Side-chain recognition between a minibinder and a bacterial carbonic anhydrase

The target was a carbonic anhydrase from Pseudomonadota: MTNDRDGLDPDIRDAIEGYERFRLEFERDRTFFKSLAVARQKPRLLWIGCSDSRVVPSQITQADPGELFEVRNIANCVPPAWAGDDTVGAAIEYAVGHLGIDDIVVCGHTGCGGIQALSEPIPPQQEAHLGRWVEYTRPAHRLIAAAGVAEEDRALATVRAHIQFQLDNLMSYEIVATGVREGRVGVHGWLYDMTEGEIQAYDGATGTWRGLLEMTGR

The starting design was a minibinder of 68 residues: NPRLDELIDMLVEGYKEAANPGDSTPEQAYAYLQNTAKYSIEIFSKFYPPSLTEELKQLVKETLEKYR

Predicted structure:
């Protein structure tokens, strides 16, 4: 066991050492980094994704600082407007109404622990908040069970259905629904496949999932 | 068909949650029912033969009329 010379937990020390490297980067390119603070942010995309540490939106999209407005939560949920979840609801209103963001991506991923959580017991006295939160994934589980999807296909089908239901919940926010009807706002359902590093996108015109590059002609 | 009944129950439960007093209007709750039904039919049709999908569509139509 390696002793920490400054008494810090090794995980915190690793984070501090990373911060030291960032400080060097900042000083080497001070003009660029200070330019981010000069004006109000103008992100082009609201990203609603999973908190899964392996799914990093800026890495996947190669976004620079300032390009994404991010919401990350367990299982990339969008609670419907009447559920009263101010964390997600306020982010949607700020992004669309305040910042004028034109595109919203709900991005799920393969191997999502939040989707899998309804398949296992959740200890209610220790994880009451998690238990209530993952109930947002239940409609997708109910649909896939009712459709009789084979066991080996069920996980992927559930993740896909969950993303589609989150797009529906986005439309429960009037600022989003109005923007979509008027052609000012795009809503997108993406699925990140961690094993291939690929995105499939929901094609609302055909009701199918297609490779993102294929769907856009690339 | 118990699978179709389960889907209808899911749709009705979602509608009732949306129609519960709060920030939604009856028009918004009905639109939510319509959209959820659309996605359910779309997903269901990928796994079942057309005759079962048409039966689901008929049940959805009846449900939409009931809550109109």
């Amino acid at each position: 066991m390696t002793n920490d010379r400054d008494g810090l937990d090794p995980d915190i020390r690793d984070a501090i050492e990373g911060y030291e490297r960032f400080r060097l980067e900042f000083e080497r390119d001070r003009t660029f980094f200070k330019s981010l603070a000069v004006a109000r942010q103008k992100p082009r995309l609201l990203w609603i994704g999973c908190s899964d540490s392996r799914v990093v939106p800026s890495q996947i999209t190669q976004a620079d600082p300032g390009e994404l407005f991010e919401v990350r939560n367990i299982a990339n949920c969008v609670p419907p407007a009447w559920a009263g979840d101010d964390t997600v609801g306020a982010a949607i209103e700020y992004a669309v109404g305040h910042l004028g963001i034109d595109d919203i991506v709900v991005c799920g991923h393969t191997g999502c622990g939040g989707i899998q959580a309804l398949s296992e017991p959740i200890p209610p006295q220790q994880e009451a908040h998690l238990g209530r939160w993952v109930e947002y994934t239940r409609p997708a589980h109910r649909l896939i069970a009712a459709a009789g999807v084979a066991e080996e296909d069920r996980a992927l089908a559930t993740v896909r259905a969950h993303i589609q239901f989150q797009l529906d919940n986005l439309m429960s926010y009037e600022i989003v629904a109005t923007g979509v009807r008027e052609g000012r706002v795009g809503v997108h359902g993406w699925l990140y496949d961690m094993t291939e590093g690929e995105i499939q996108a929901y094609d609302g015109a055909t009701g199918t999932w297609r490779g993102l590059l294929e769907m856009t002609g690339r | 068909n118990p699978r179709l009944d389960e889907l209808i129950d899911m749709l009705v439960e979602g509608y009732k949650e949306a129609a519960n007093p709060g920030d939604s209007t009856p028009e918004q709750a009905y639109a939510y029912l319509q959209n959820t039904a659309k996605y359910s039919i779309e997903i269901f049709s990928k796994f079942y033969p057309p005759s079962l999908t048409e039966e689901l569509k008929q049940l959805v139509k009846e449900t939409l009329e009931k809550y109109r």

All structures and binding changes described here were computed, and none was measured.

The binder lay with two helices against a largely helical face of the target. On its first helix, E6 and E13 formed salt bridges with target R142, while L7 and M10 covered target P139, R142, L143 and A146. Its second helix ran from Y32, beside target W82, to F47, beside target V149. Each mutant was made from, and compared with, the best design so far, called the working design.

(1) The binder was changed from F to W at position 44, where the phenyl ring on the second helix had rested on target A147. With this mutation, predicted affinity fell. No reliable bound structure emerged, so it could only be inferred that the larger indole fitted poorly.

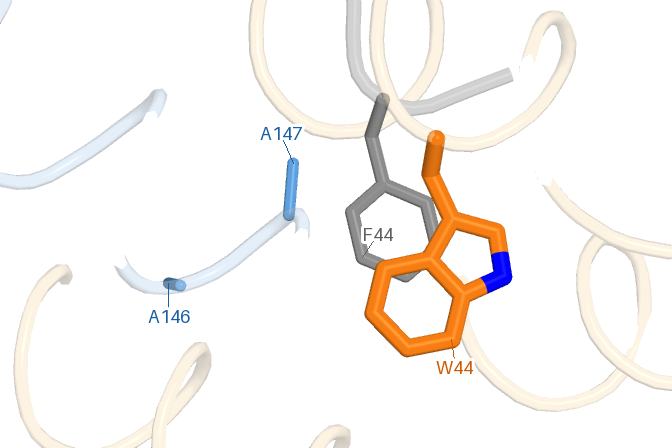
F to W at position 44 near target A146 and A147, with the old side chain gray, the new one orange and target residues blue. Dashes in these pictures mark polar contacts in a single prediction; a bond that most other predictions lack is treated as absent in the text.

(2) M to S at position 10 was paired with Y to F at position 32. The methionine had covered target P139 and R142; the tyrosine had touched target W82 and D168 and hydrogen-bonded to N169. Against the working design, the mutant was predicted to bind more weakly. Its placement was uncertain, and lost nonpolar surface, the missing hydroxyl or both could have been responsible.

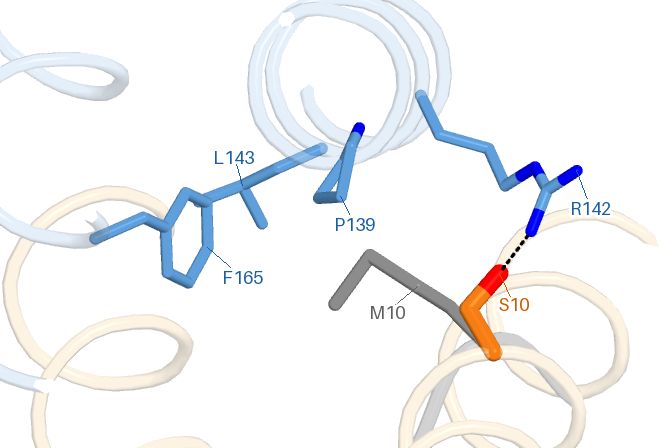
M to S at position 10, with target P139, R142, L143 and F165.

(3) R to Y at position 3 accompanied Y to W at position 39. The arginine, early in the first helix, had grazed target A146, A147 and G148; the tyrosine, midway along the second, had lain against target Q164, F165, D168 and Y202. Under these mutations, the modelled interface weakened. No dependable complex was obtained, and crowding by either new ring remained conjecture.

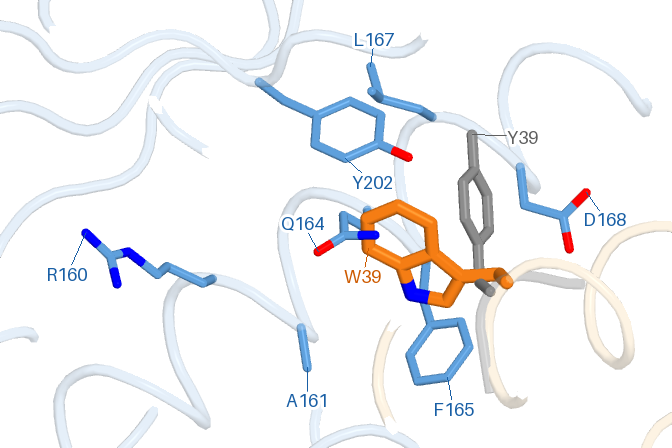
Y to W at position 39, laid onto the earlier design's pose, with target Q164, F165, D168 and Y202.

(4) Y to T at position 39 replaced the same ring, which had spanned target Q164, F165, D168 and Y202. By prediction, this made binding much stronger. Threonine still touched target Q164 and F165 and formed a hydrogen bond to D168, while binder Y32 and T36 gained packing against target N169 and D168, respectively. The short side chain probably put its hydroxyl within reach of the carboxylate and let the helix settle closer. This mutant became the working design.

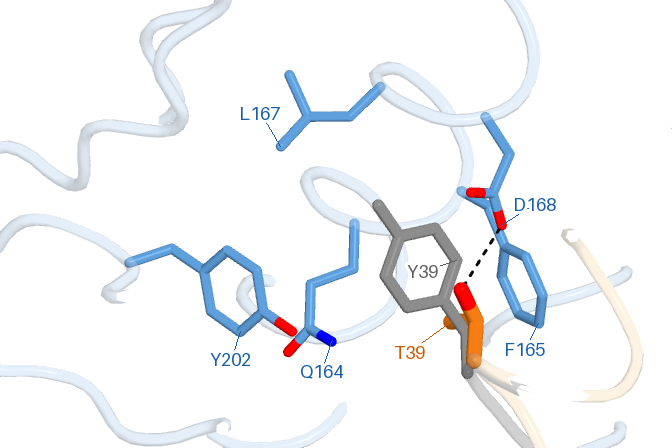
Y to T at position 39, with target Q164, F165, D168 and Y202.

(5) Y to F at position 32, now made alone, altered a residue that had touched target W82 and N169 and hydrogen-bonded to the latter. With the hydroxyl removed, computed affinity fell. The ring retained target W82 but lost N169, and binder N35 left target D168. The hydroxyl appeared to help anchor this stretch of helix.

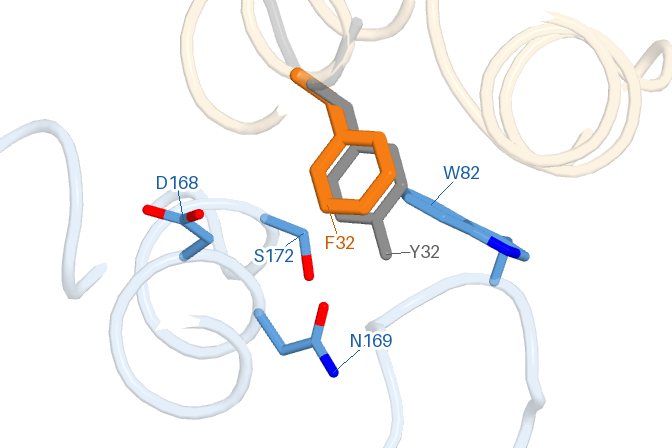
Y to F at position 32, with target W82, D168 and N169.

(6) E to I at position 17 was combined with Y to A at position 32. The glutamate, on the first helix, had brushed target W82; the tyrosine had engaged both W82 and N169. The mutant was predicted to bind far more weakly than the working design. It could not be placed reliably. Losing both ring and hydroxyl was a plausible cause, although the isoleucine's share was unknown.

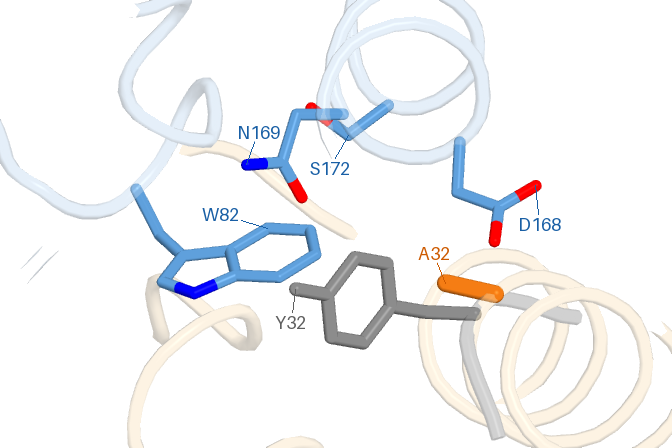
Y to A at position 32, laid onto the earlier design's pose, with target W82, D168 and N169.

(7) A to W at position 18 replaced a first-helix methyl group that had sat against target W82. Under this mutation, the computed interface became much weaker. The indole touched target W82 and also S172, so the contacts alone did not explain the loss. Accommodating its bulk may have introduced strain.

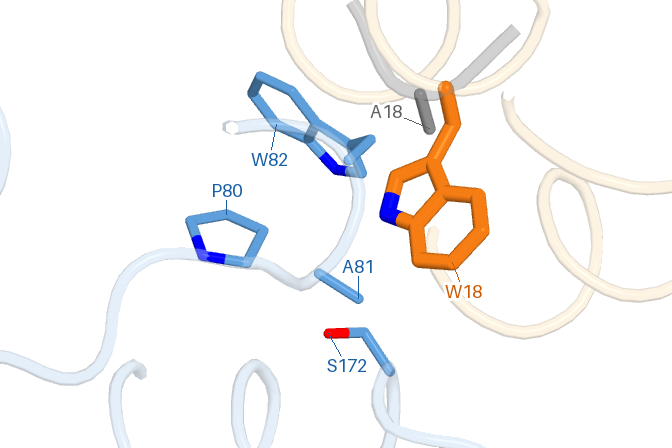
A to W at position 18, with target W82 and S172.

(8) E to Y at position 42 removed a second-helix glutamate that had hydrogen-bonded to target Q164 and Y202 and leaned on Y202 and G207. In the prediction, this weakened binding. Tyrosine only skimmed target Y202, G204 and A205. A new hydrogen bond from binder R3 to the backbone of target A146 apparently did not repay the loss of those made by the glutamate.

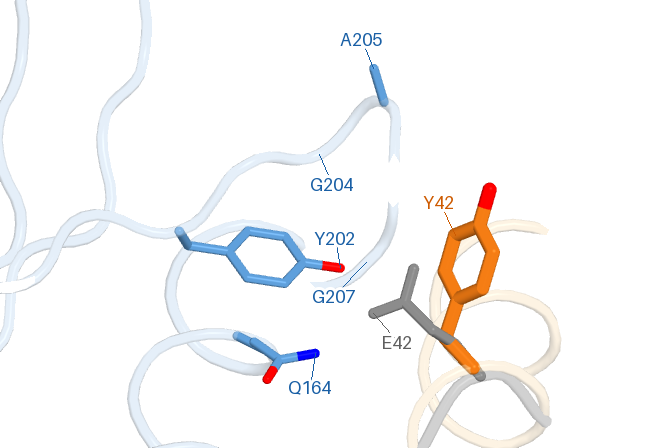
E to Y at position 42, with target Q164, Y202 and G207.

(9) I to E at position 43 changed a second-helix residue nestled against target L143, A161 and Q164. With glutamate introduced, predicted affinity fell sharply. No trustworthy structure resulted, but a likely cause was the cost of stripping water from a charge in a mostly nonpolar site.

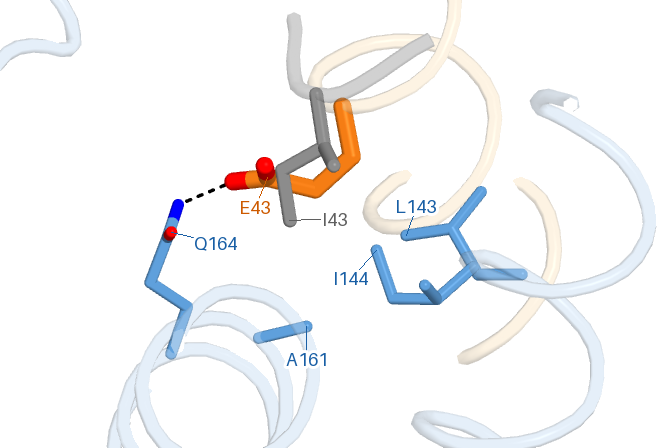
I to E at position 43, with target L143, A161 and Q164.

(10) L to F at position 7 replaced the first-helix leucine lying on target L143 and A146. Compared with the working design, the mutant was expected to bind less tightly. The ring reached target R142, L143 and F165, and binder R3, S40 and F44 gained contacts. However, binder E6 and E13 lost their salt bridges to target R142, and binder N35 parted from target D168. The added packing seemed to come at the expense of more valuable interactions.

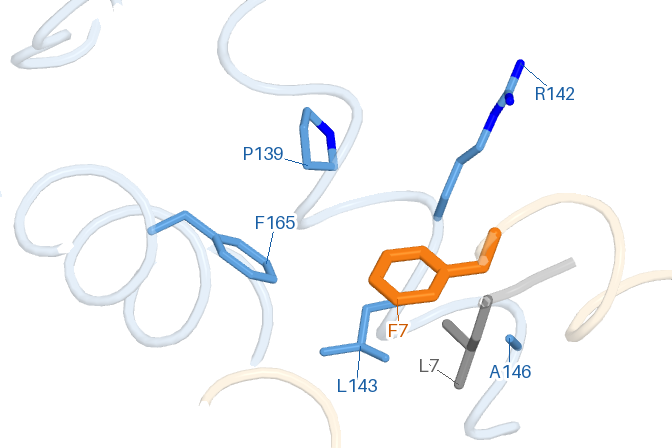
L to F at position 7, with target R142, L143, A146 and F165.

(11) E to D at position 6 came with E to K at position 17. The former glutamate had paired with target R142, and the latter had lightly touched target W82. Under both mutations, the predicted interface weakened greatly. Aspartate kept the salt bridge and lysine lay against W82, while binder T39 lost contact with target Q164. These small shifts neither explained so large an effect nor singled out either mutation.

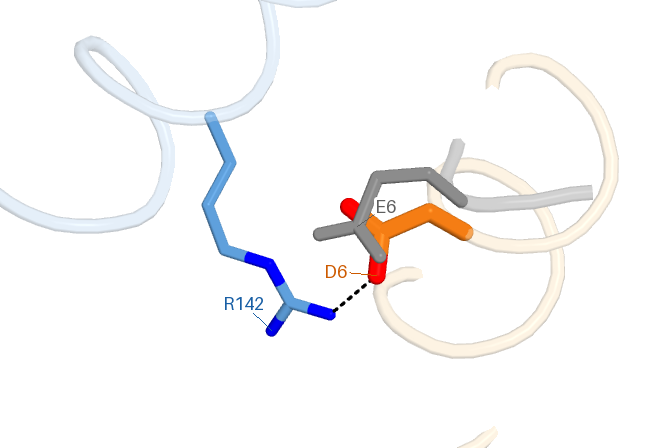
E to D at position 6, with target R142.

(12) D to K at position 23 reversed the charge of a binder loop residue resting on target W82. According to the calculation, this strengthened binding. Lysine kept that contact, although binder N35 lost its contact with target D168. A cation may have suited the electron-rich indole better than a carboxylate did, but no added contact confirmed this. The mutation was carried forward.

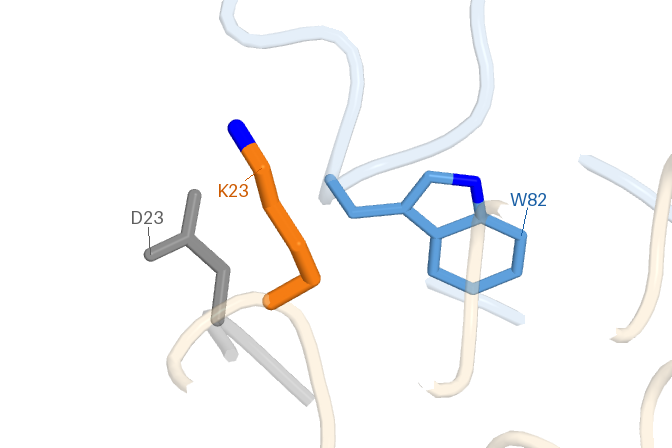
D to K at position 23, with target W82.

(13) P to S at position 21 altered a residue in the same loop that had made no consistent target contact. With serine in place, predicted affinity held about steady. Serine met target W82 as binder S24 left it, and binder N35 regained target D168, suggesting a roughly even exchange. The working design was unchanged.

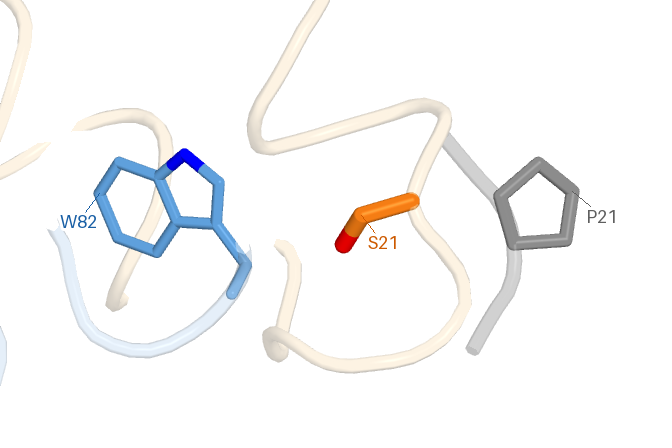
P to S at position 21 near target W82, with the old binder laid onto the new pose.

(14) L to I at position 7 was joined by Y to N at position 48. The leucine had touched target L143 and A146; the tyrosine, in the loop after the second helix, had rested on target A147. The mutant was predicted to bind more tightly than the working design. Isoleucine kept the leucine's partners, and both the asparagine and binder R3 hydrogen-bonded to the backbone of target A147. Binder E6 and S40 gained packing on target A146 and L143, respectively, while binder R3 and F47 lost some. Better pairing with the target backbone may have helped, but neither mutation could be credited alone. Both were kept.

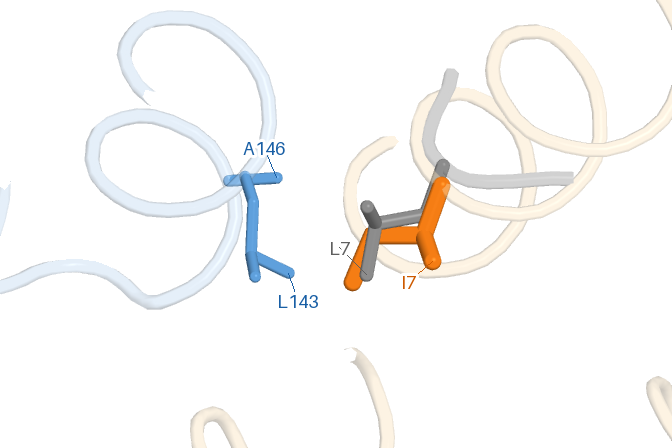
L to I at position 7, with target L143 and A146.

(15) A to G at position 18 removed the methyl group beside target W82. Under this mutation, the modelled interface became neither clearly stronger nor weaker. Glycine scarcely reached W82, which suggested that the methyl contributed little and that avoiding bulk mattered more. Alanine was retained.

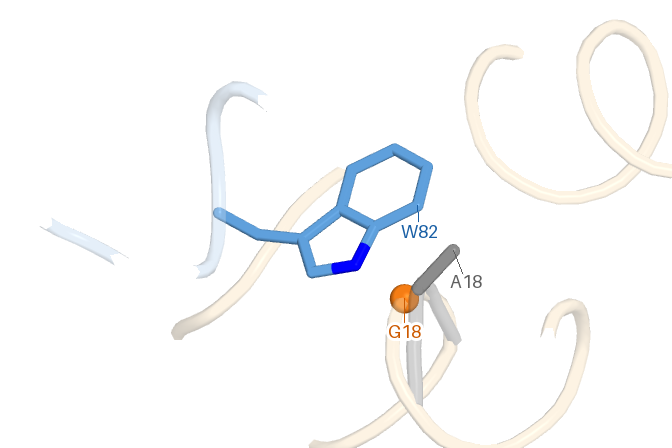
A to G at position 18, with target W82.

(16) F to L at position 44 replaced the ring lying on target A147. On this prediction, the mutation made little difference to binding. Leucine supplied the same contact, so a moderately sized nonpolar group appeared sufficient. Phenylalanine stayed in the working design.

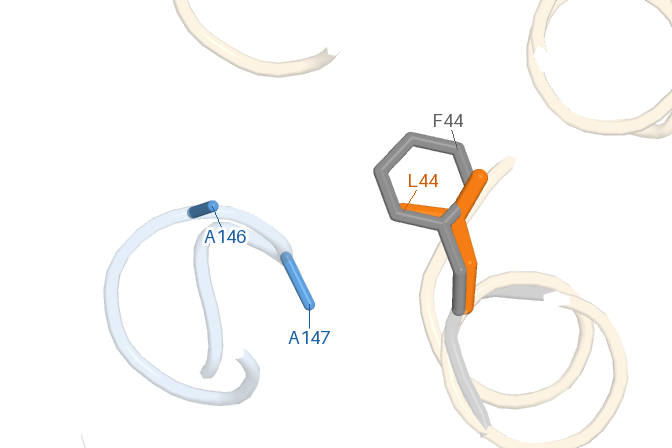
F to L at position 44, with target A146 and A147.

The best design carried L to I at position 7, D to K at position 23, Y to T at position 39 and Y to N at position 48. It was predicted to bind far better than the start, through a confidently modelled interface.

Its sequence was: NPRLDEIIDMLVEGYKEAANPGKSTPEQAYAYLQNTAKTSIEIFSKFNPPSLTEELKQLVKETLEKYR

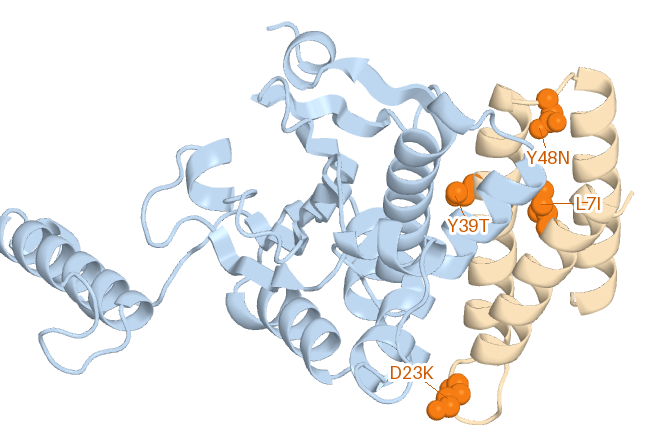
The final complex, with the target pale blue, the binder pale orange and side chains that differ from the start as orange spheres.

For this target, the predictions favored a nonpolar center with well-placed polar groups around it. Binder I7, M10 and I43 covered the patch around target P139, L143, A146 and A161, and either F or L at position 44 served against target A147. Along the second helix, the preferred partners were a compact threonine at position 39 for target D168, tyrosine at 32 for target W82 and N169, and glutamate at 42 for target Q164 and Y202. At the margins, the favored binder kept E6 and E13 paired with target R142, set lysine at 23 and a small residue at 18 beside target W82, and offered N48, tested only together with I7, to the backbone of target A147. The predictions disfavored a carboxylate at binder position 43, loss of the hydroxyl at 32, the aromatic replacements tried at 7 and 42, and tryptophan at 18 or 44.